# Shaping an antibody interface against McrA

The target is McrA, a bacterial 5-methylcytosine-specific restriction endonuclease, possibly represented here by a single domain. The binder is an antibody Fv.

Target sequence: MAFTDTIKKEAFSRAKDKCEKCGKQLVWTNHNEGERGAWQAHHKTSVSAGGKDYLSNCMILCLDCHKKTRTYGSH

Starting design: VH: EVQLLESGPELVRLGASVKVSCKASGYTFTDGDAYWVKQSHGKSLEWIGYINPSFGTTSYNQKFKGKATLTVDKSSSTAFMHLNSLTSEDSAVYYCARSNVGDTTLEINFYWGQGTSVTVSS VL: DIVMTQAAPSVPVTPGESVSISCRSSKSLVEPGLPIRLYWFLQRPGQSPQLLIYRASNRASGVPDRFSGSGSGTAFTLRISKVEAEDVGVYYCMQDMTIPLTFGGGTKLDVK

The two are predicted to dock like this:
């Protein structure tokens, strides 16, 4: 129930190494709090709402924007 | 069939503004970014910027910051580029382009509008 | 900015011959673990550009097998085997690894 590395690589390239919501510069290898340009892959449509692990459903978000999706009622 | 239809040619006066539209059909408008590209008379291609149609997030070539403003209207599946304070150097053909990546094939597709000629006269 | 350089502004060719078009980037386009973000476009006379090659070597949908791309790092090549009259136009490389996205200056293919 997670995006493959291949999908994440393509989504990251589509995003041009930037958060797709705010435009913050990201670093491919960094996923943890405190790391420069840390990011996560996010389901546009949640898995519980029937969202698939497809590229078109994969959104690249910096950690701040990713937290906002959880805070504002995202799955 | 995917199509990008740009607004027609523009003849505008020095110092005026112009707004070029790019209407998309044949695919989901929020799939992929909308790009704008300038081609000066018979010369190279120059990237102006792109806009994410889902969030309206923009990224500009620094050369065009302050010159170009990119917007989208999701309800009409149309991307717009506004050019202000026109000079003779702004005379060019302007293309919109859209790219996406196939969900299963991971193929990259690139679609281009037919181009909009902008001619700035004094 | 990453400068994309196509040293040859034009290349004459006779139909049936093969030709190579070179493109160089001012910085490596390799990011470890990521696809190479190098593209080739063809702009035929009076037409919009069309995608030929993505990720340096992948042919876009509908592009004939006579077109192939190769290269990595800072040096890239588009090869056209058995050139046809319809291949006339200007060929551009482009990178989208770093903002701003940048194009090469173009190489015109003059088909006899």
């Amino acid at each position: 129930m997670a995006f493959t590395d291949t999908i994440k690589k393509e989504a990251f390239s589509r995003a041009k190494d930037k958060c797709e919501k705010c435009g913050k510069q990201l670093v491919w290898t960094n996923h943890n709090e405190g790391e420069r340009g840390a990011w996560q892959a996010h389901h546009k449509t949640s898995v519980s709402a029937g969202g698939k692990d497809y590229l078109s459903n994969c959104m690249i978000l910096c950690l701040d924007c990713h937290k906002k999706t959880r805070t504002y009622g995202s799955h | 069939e995917v199509q990008l239809l740009e607004s027609g040619p523009e003849l505008v006066r020095l110092g005026a503004s112009v707004k070029v539209s790019c209407k998309a059909s044949g695919y989901t408008f929020t799939d992929g970014d909308a790009y704008w590209v300038k081609q000066s008379h018979g010369k190279s291609l120059e990237w102006i910027g792109y806009i994410n149609p889902s969030f309206g997030t923009t990224s500009y070539n620094q050369k065009f910051k302050g010159k170009a403003t990119l917007t989208v209207d999701k309800s009409s599946s149309t991307a717009f580029m506004h050019l202000n304070s026109l000079t003779s150097e702004d005379s060019a053909v302007y293309y919109c382009a859209r790219s996406n990546v196939g969900d299963t094939t991971l193929e990259i597709n690139f679609y281009w509008g037919q181009g909009t000629s902008v001619t700035v006269s004094s | 900015d990453i400068v994309m350089t196509q040293a040859a502004p034009s290349v004459p060719v006779t139909p049936g011959e093969s030709v190579s078009i070179s493109c160089r980037s001012s910085k490596s386009l390799v990011e470890p673990g990521l696809p190479i973000r190098l593209y080739w476009f063809l702009q035929r006379p009076g037409q919009s550009p069309q995608l030929l090659i993505y990720r340096a070597s992948n042919r876009a949908s509908g592009v004939p097998d006579r077109f192939s791309g190769s290269g990595s790092g800072t040096a890239f090549t588009l090869r056209i085997s058995k050139v046809e009259a319809e291949d006339v136009g200007v060929y551009y490389c482009m990178q989208d690894m770093t903002i701003p996205l940048t194009f090469g200056g173009g190489t015109k293919l003059d088909v006899k």

The site on McrA includes helical residues such as K9, E10, F12, S13 and L55, loop residues such as K16, K21, W28 and Y54, and strand residues M59 and L61. Numbering runs sequentially along each chain, without an antibody scheme.

Every structure and outcome here is computed rather than measured, with each effect resting on how a model rates the predicted interface. Each step makes substitutions in the template, the best design so far, and is compared with it.

## Step 1

Heavy-chain T57 hydrogen-bonds to the backbone of target K21, and light-chain L34 rests against target K9, F12 and W28. What follows from T to Y at position 57 and L to W at position 34?

Prediction: The modelled interface deteriorates, with no reliable pose. The larger rings may crowd their sites, but either could be responsible.

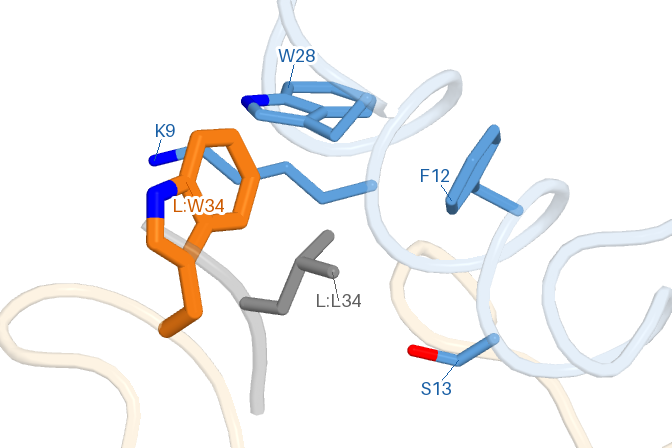
Light-chain L to W at position 34, overlaid on the template pose, with the old side chain gray, the new one orange and target K9, F12, S13 and W28 blue. Each close-up shows one of several predicted models, with close polar atoms joined by dashes; the description keeps to bonds found in a majority of the models.

## Step 2

Light-chain R55 forms a salt bridge with target E10. What if R to K at position 55 accompanies light-chain L to V at position 34, beside target K9, F12 and W28?

Prediction: A large predicted loss follows, and the antibody's placement is uncertain. Both substitutions keep the chemical class but shorten the side chain, so reach may matter.

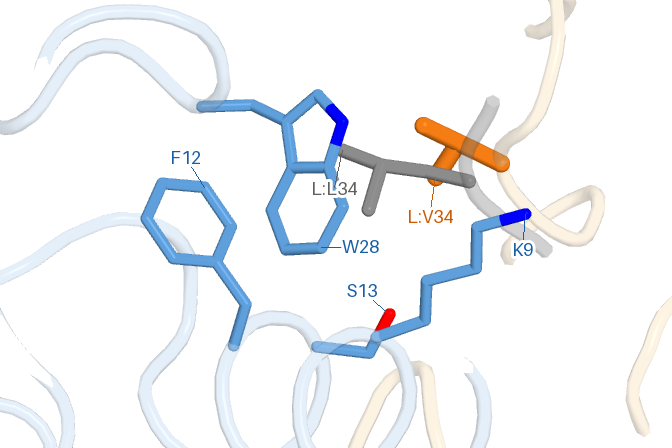
Light-chain L to V at position 34, overlaid on the template pose near target K9, F12 and W28.

## Step 3

Heavy-chain D to E at position 33 alters a salt-bridge partner of target K16. The light chain takes L to Y at position 34, by target F12 and W28; R to K at position 55, opposite target E10; and I to L at position 99, grazing target K16 and K18. How does the combination fare?

Prediction: It comes out far behind in the prediction, without a dependable pose. Lysine at position 55 recurs from step 2, making it a suspect, though it is never tested alone.

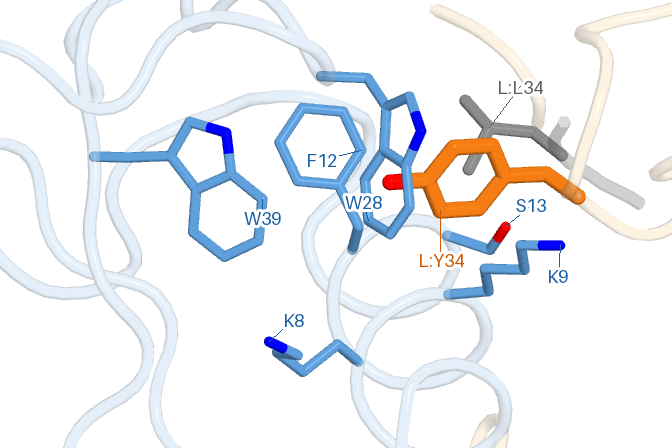
Light-chain L to Y at position 34, overlaid on the template pose near target K9, F12, W28 and W39.

## Step 4

Heavy-chain T58 has no consistent contact with the target. Does T to A at position 58 matter?

Prediction: The modelled interface is essentially unchanged, and the template stays. Alanine also makes no lasting contact, which probably explains the tolerance.

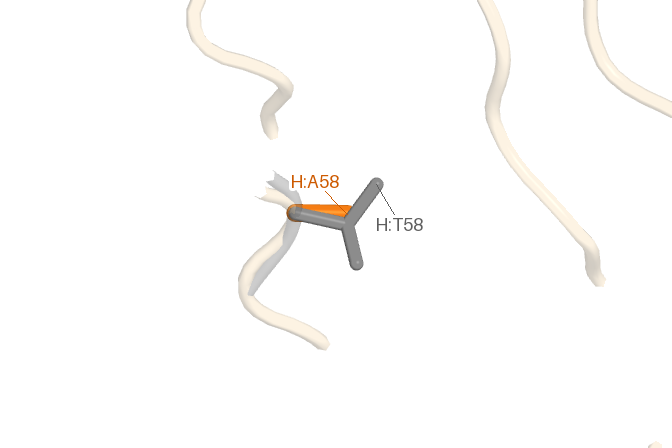
Heavy-chain T to A at position 58, with no target residue near enough to draw.

## Step 5

Heavy-chain T57 hydrogen-bonds to the target backbone at K21. What does T to E at position 57 do?

Prediction: The variant is a much poorer predicted binder and cannot be placed confidently. Glutamate is longer, charged and lacks threonine's hydroxyl, so it may be unable to keep that bond.

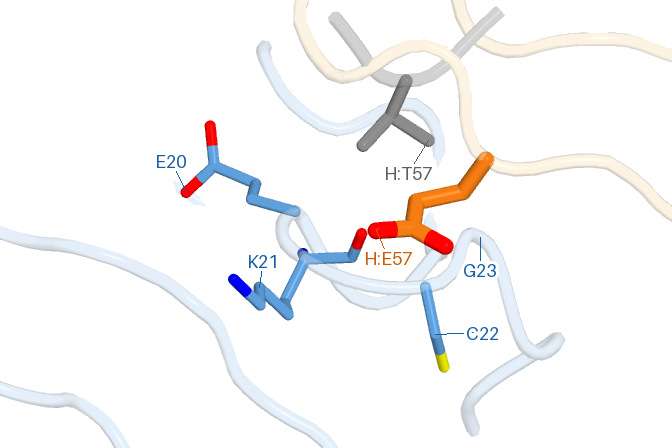
Heavy-chain T to E at position 57, near target E20, K21, C22 and G23.

## Step 6

Heavy-chain Y35 lies against target K16 and hydrogen-bonds to it. How does Y to R at position 35 fare?

Prediction: The result is a predicted loss. The new contacts are uncertain, but a positive charge beside the target lysine plausibly repels it.

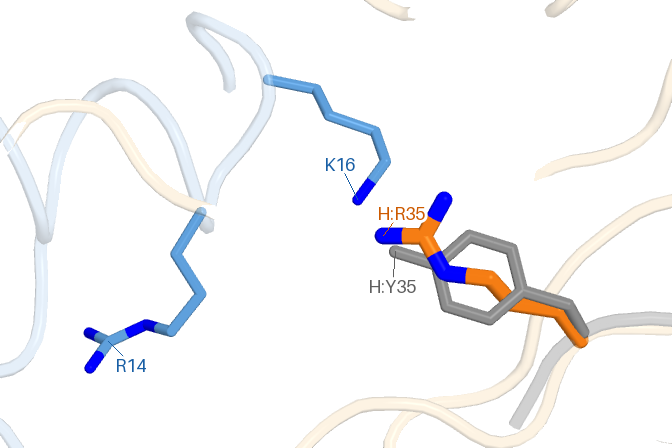
Heavy-chain Y to R at position 35, overlaid on the template pose near target R14 and K16.

## Step 7

Heavy-chain Y50 and light-chain L101 contact target K16, heavy-chain V101 meets target L55, and light-chain P35 skims target K9, E10 and S13. What comes of heavy-chain Y to W at position 50 and V to F at position 101, with light-chain P to H at position 35 and L to D at position 101?

Prediction: This design falls behind in the prediction. Added bulk could contribute, but with no trustworthy pose the cause stays unresolved.

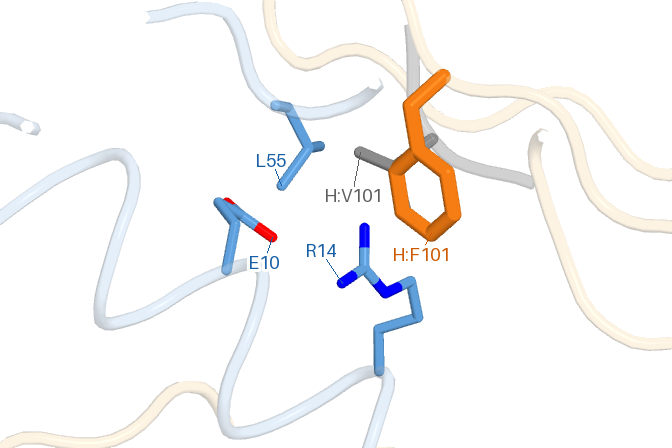
Heavy-chain V to F at position 101, near target E10, R14 and L55.

## Step 8

Heavy-chain D to K at position 103 replaces a residue that touches target Y54 and hydrogen-bonds to target L55 and S56. The light chain takes G to W at position 33, whose backbone bonds to target K9; R to N at position 55, the partner of target E10; and I to K at position 99, near target K16 and K18. What happens?

Prediction: The modelled interface deteriorates, and no clear pose emerges. Lost polar contacts, bulk or charge repulsion could each contribute.

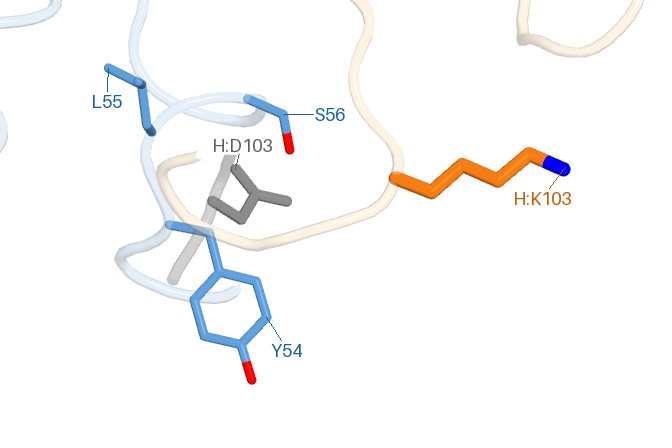
Heavy-chain D to K at position 103, overlaid on the template pose near target Y54, L55 and S56.

## Step 9

Heavy-chain V101 leans on target L55, and light-chain L34 on target K9, F12 and W28. What about V to E at position 101 with L to F at position 34?

Prediction: The predicted loss is large, and the pose is unresolved. Burying a charge against leucine would be costly, though this step cannot separate the substitutions.

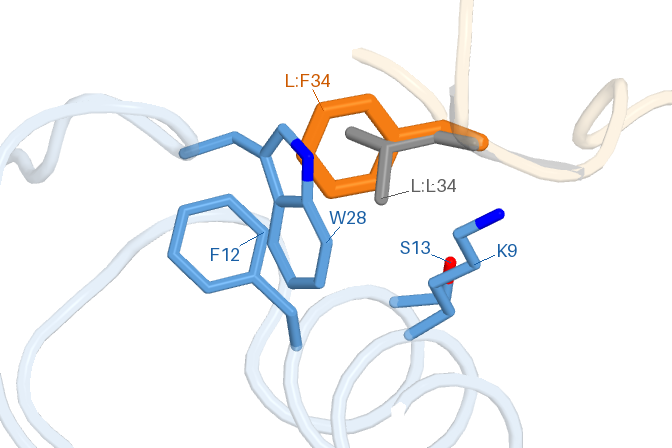
Light-chain L to F at position 34, overlaid on the template pose near target K9, F12 and W28.

## Step 10

Heavy-chain S99, in CDR-H3, makes no regular target contact. What does S to Q at position 99 bring?

Prediction: The modelled interface improves, and this variant becomes the template. Glutamine only brushes target K16, but light-chain D96 gains a salt bridge to that lysine and heavy-chain T57 now meets target C22. The benefit may therefore be indirect.

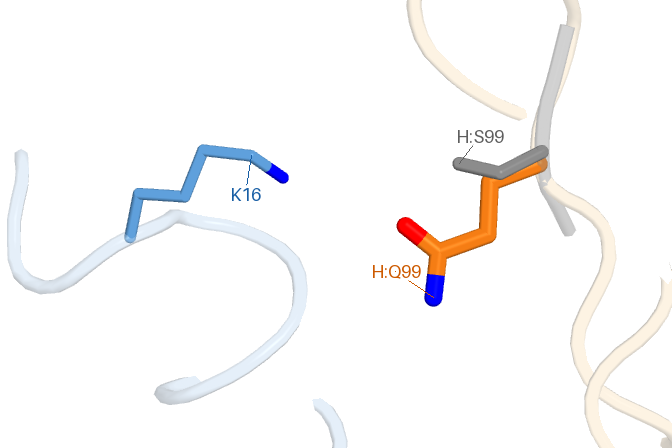
Heavy-chain S to Q at position 99, near target K16.

## Step 11

Heavy-chain Y50 presses against target K16. Does removing its hydroxyl, through Y to F at position 50, make a difference?

Prediction: The designs come out about level, so tyrosine stays. Phenylalanine keeps the contact, suggesting that the ring does the work.

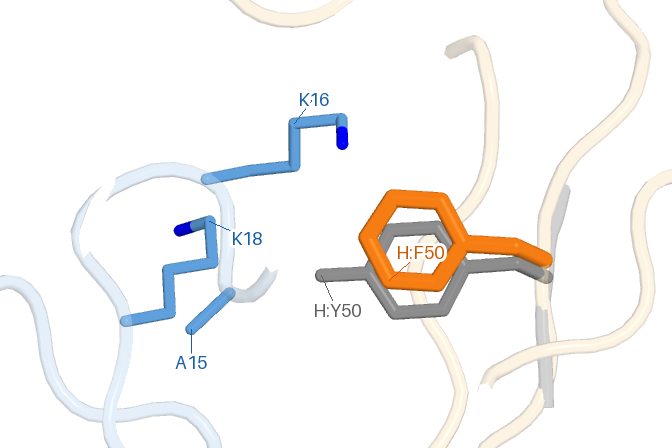
Heavy-chain Y to F at position 50, near target A15, K16 and K18.

## Step 12

Light-chain R37 lies against target S13, hydrogen-bonds to its backbone and forms a salt bridge with target D17. What follows R to N at position 37?

Prediction: The modelled interface deteriorates sharply, leaving no credible pose. Short, neutral asparagine cannot form the salt bridge and probably lacks the reach for the other contacts.

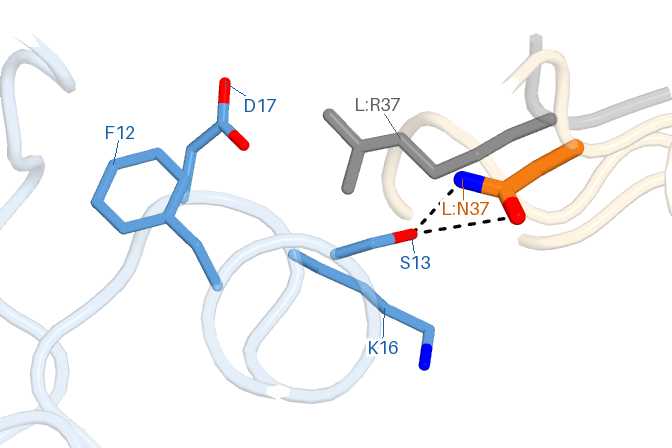
Light-chain R to N at position 37, near target F12, S13, K16 and D17.

## Step 13

Heavy-chain V101 still contacts target L55, and light-chain L34 target K9, F12 and W28. How does V to I at position 101 fare with L to F at position 34?

Prediction: This is a better predicted binder, and both substitutions enter the template. Each keeps its partners, perhaps filling the nonpolar space more fully. Heavy-chain T104 gains contact with target Y54, while heavy-chain Y35 and D103 lose some contacts and light-chain R37 nears the like-charged target K16. Neither substitution earns sole credit, but the result points to glutamate as the likely problem in step 9.

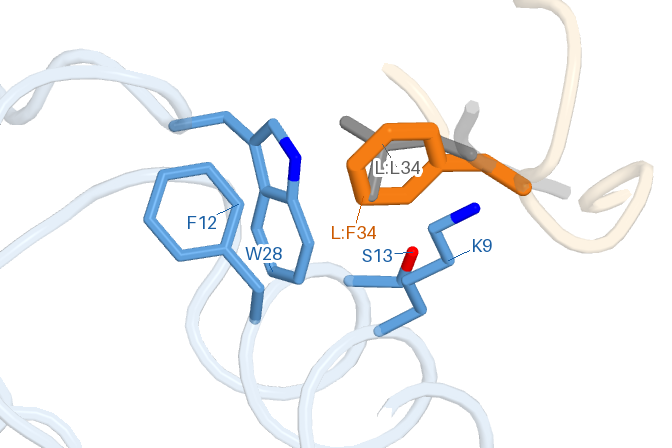
Light-chain L to F at position 34, near target K9, F12, S13 and W28.

## Step 14

In the heavy chain, L106 contacts target E10 and L55, G102 grazes target L55, and T58 has no stable partner. Light-chain E31 sits near the like-charged target D17. What results from heavy-chain T to A at position 58, G to S at position 102 and L to F at position 106, plus light-chain E to V at position 31?

Prediction: The combination comes out ahead in the prediction and becomes the template. Heavy-chain F106 lies against target T6, I7 and L55, while the other new residues make no persistent contact. Heavy-chain D103 recovers its lost contacts, although heavy-chain T104 leaves target Y54 and heavy-chain D33 approaches the like-charged target E20. Broader hydrophobic packing and less repulsion at target D17 are both plausible causes.

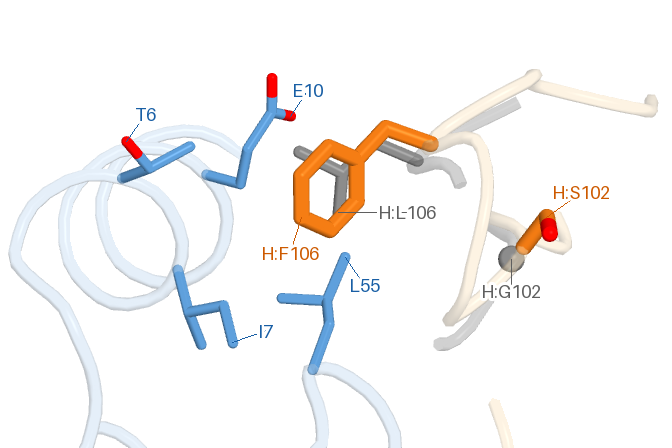
Heavy-chain L to F at position 106 and G to S at position 102, near target T6, I7, E10 and L55.

## Step 15

Light-chain L101 rests against target K16. What is the effect of L to T at position 101?

Prediction: A predicted gain carries threonine into the template. It touches K16 only lightly, while heavy-chain N52 gains a hydrogen bond to target E20 and heavy-chain D33 no longer sits close to that acid. A smaller, polar residue may let the surrounding interface settle better.

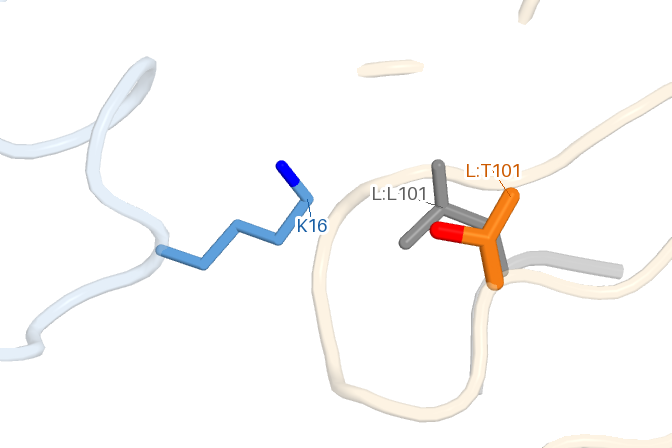
Light-chain L to T at position 101, near target K16.

## Step 16

The backbone of heavy-chain T30 hydrogen-bonds to target K44. What does T to S at position 30 change?

Prediction: The modelled interface holds about steady, and the template is kept. The bond survives, presumably because it does not depend on the side chain.

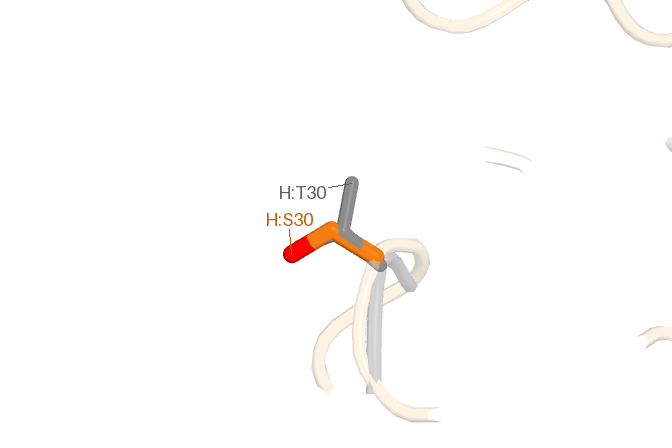
Heavy-chain T to S at position 30, with no target residue near enough to draw.

## Step 17

Heavy-chain D103 sits against target Y54 and S56, hydrogen-bonding to the S56 side chain and the backbone of L55 and S56. Light-chain G33 now just grazes target K9. How does D to S at position 103 fare with G to D at position 33?

Prediction: The variant is a poorer predicted binder, so neither substitution is kept. Serine retains the hydrogen bonds and Y54 contact but loses packing against S56, and the new aspartate still only grazes K9. Heavy-chain D33 again approaches target E20. Looser packing or that repulsion may explain the loss.

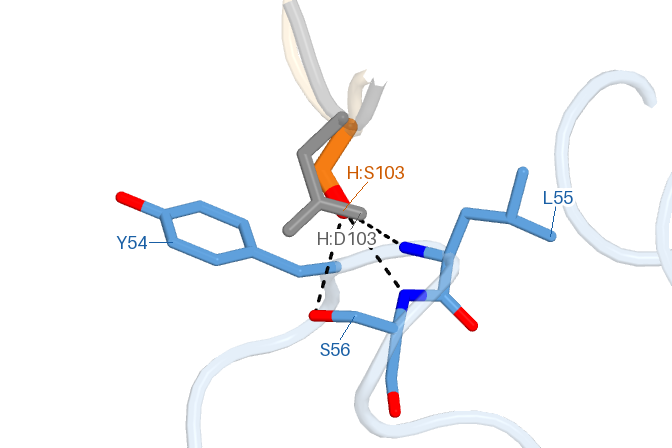
Heavy-chain D to S at position 103, near target Y54, L55 and S56.

## The final design

The best design comes from step 15. It is a far better predicted binder than the start, with a confidently modelled interface. It carries the new heavy-chain residues A58, Q99, I101, S102 and F106, and light-chain V31, F34 and T101.

Final sequence: VH: EVQLLESGPELVRLGASVKVSCKASGYTFTDGDAYWVKQSHGKSLEWIGYINPSFGTASYNQKFKGKATLTVDKSSSTAFMHLNSLTSEDSAVYYCARQNISDTTFEINFYWGQGTSVTVSS VL: DIVMTQAAPSVPVTPGESVSISCRSSKSLVVPGFPIRLYWFLQRPGQSPQLLIYRASNRASGVPDRFSGSGSGTAFTLRISKVEAEDVGVYYCMQDMTIPTTFGGGTKLDVK

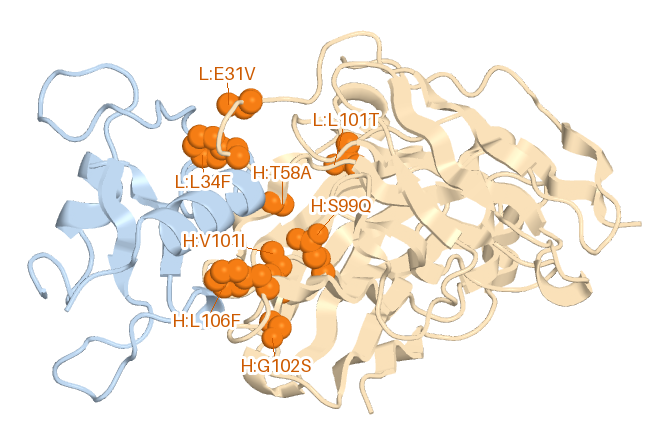
The whole final complex, with the target pale blue, the binder pale orange and side chains that differ from the start as orange spheres.

## What this target wants

The predictions favor hydrophobic side chains on the target's nonpolar patches: light-chain F34 against F12 and W28, heavy-chain I101 and F106 around L55, and the unvaried heavy-chain F55 against M59 and L61. The new hydrophobic residues arrive in combinations, so their individual worth is uncertain.

Around target K16, the predictions favor an aromatic ring at heavy-chain position 50, glutamine at heavy-chain position 99, the acidic light-chain D96 and a small, polar threonine at light-chain position 101. They also favor keeping heavy-chain T57 for the target K21 backbone, heavy-chain D103 for target Y54 to S56, and long, basic light-chain R37 and R55 for target S13 and E10.

The clearest things to avoid, each a predicted loss alone, are glutamate at heavy-chain position 57, arginine at heavy-chain position 35 and asparagine at light-chain position 37. Combined substitutions also argue, less firmly, against charge at heavy-chain position 101 and against replacing heavy-chain D103 or light-chain R55.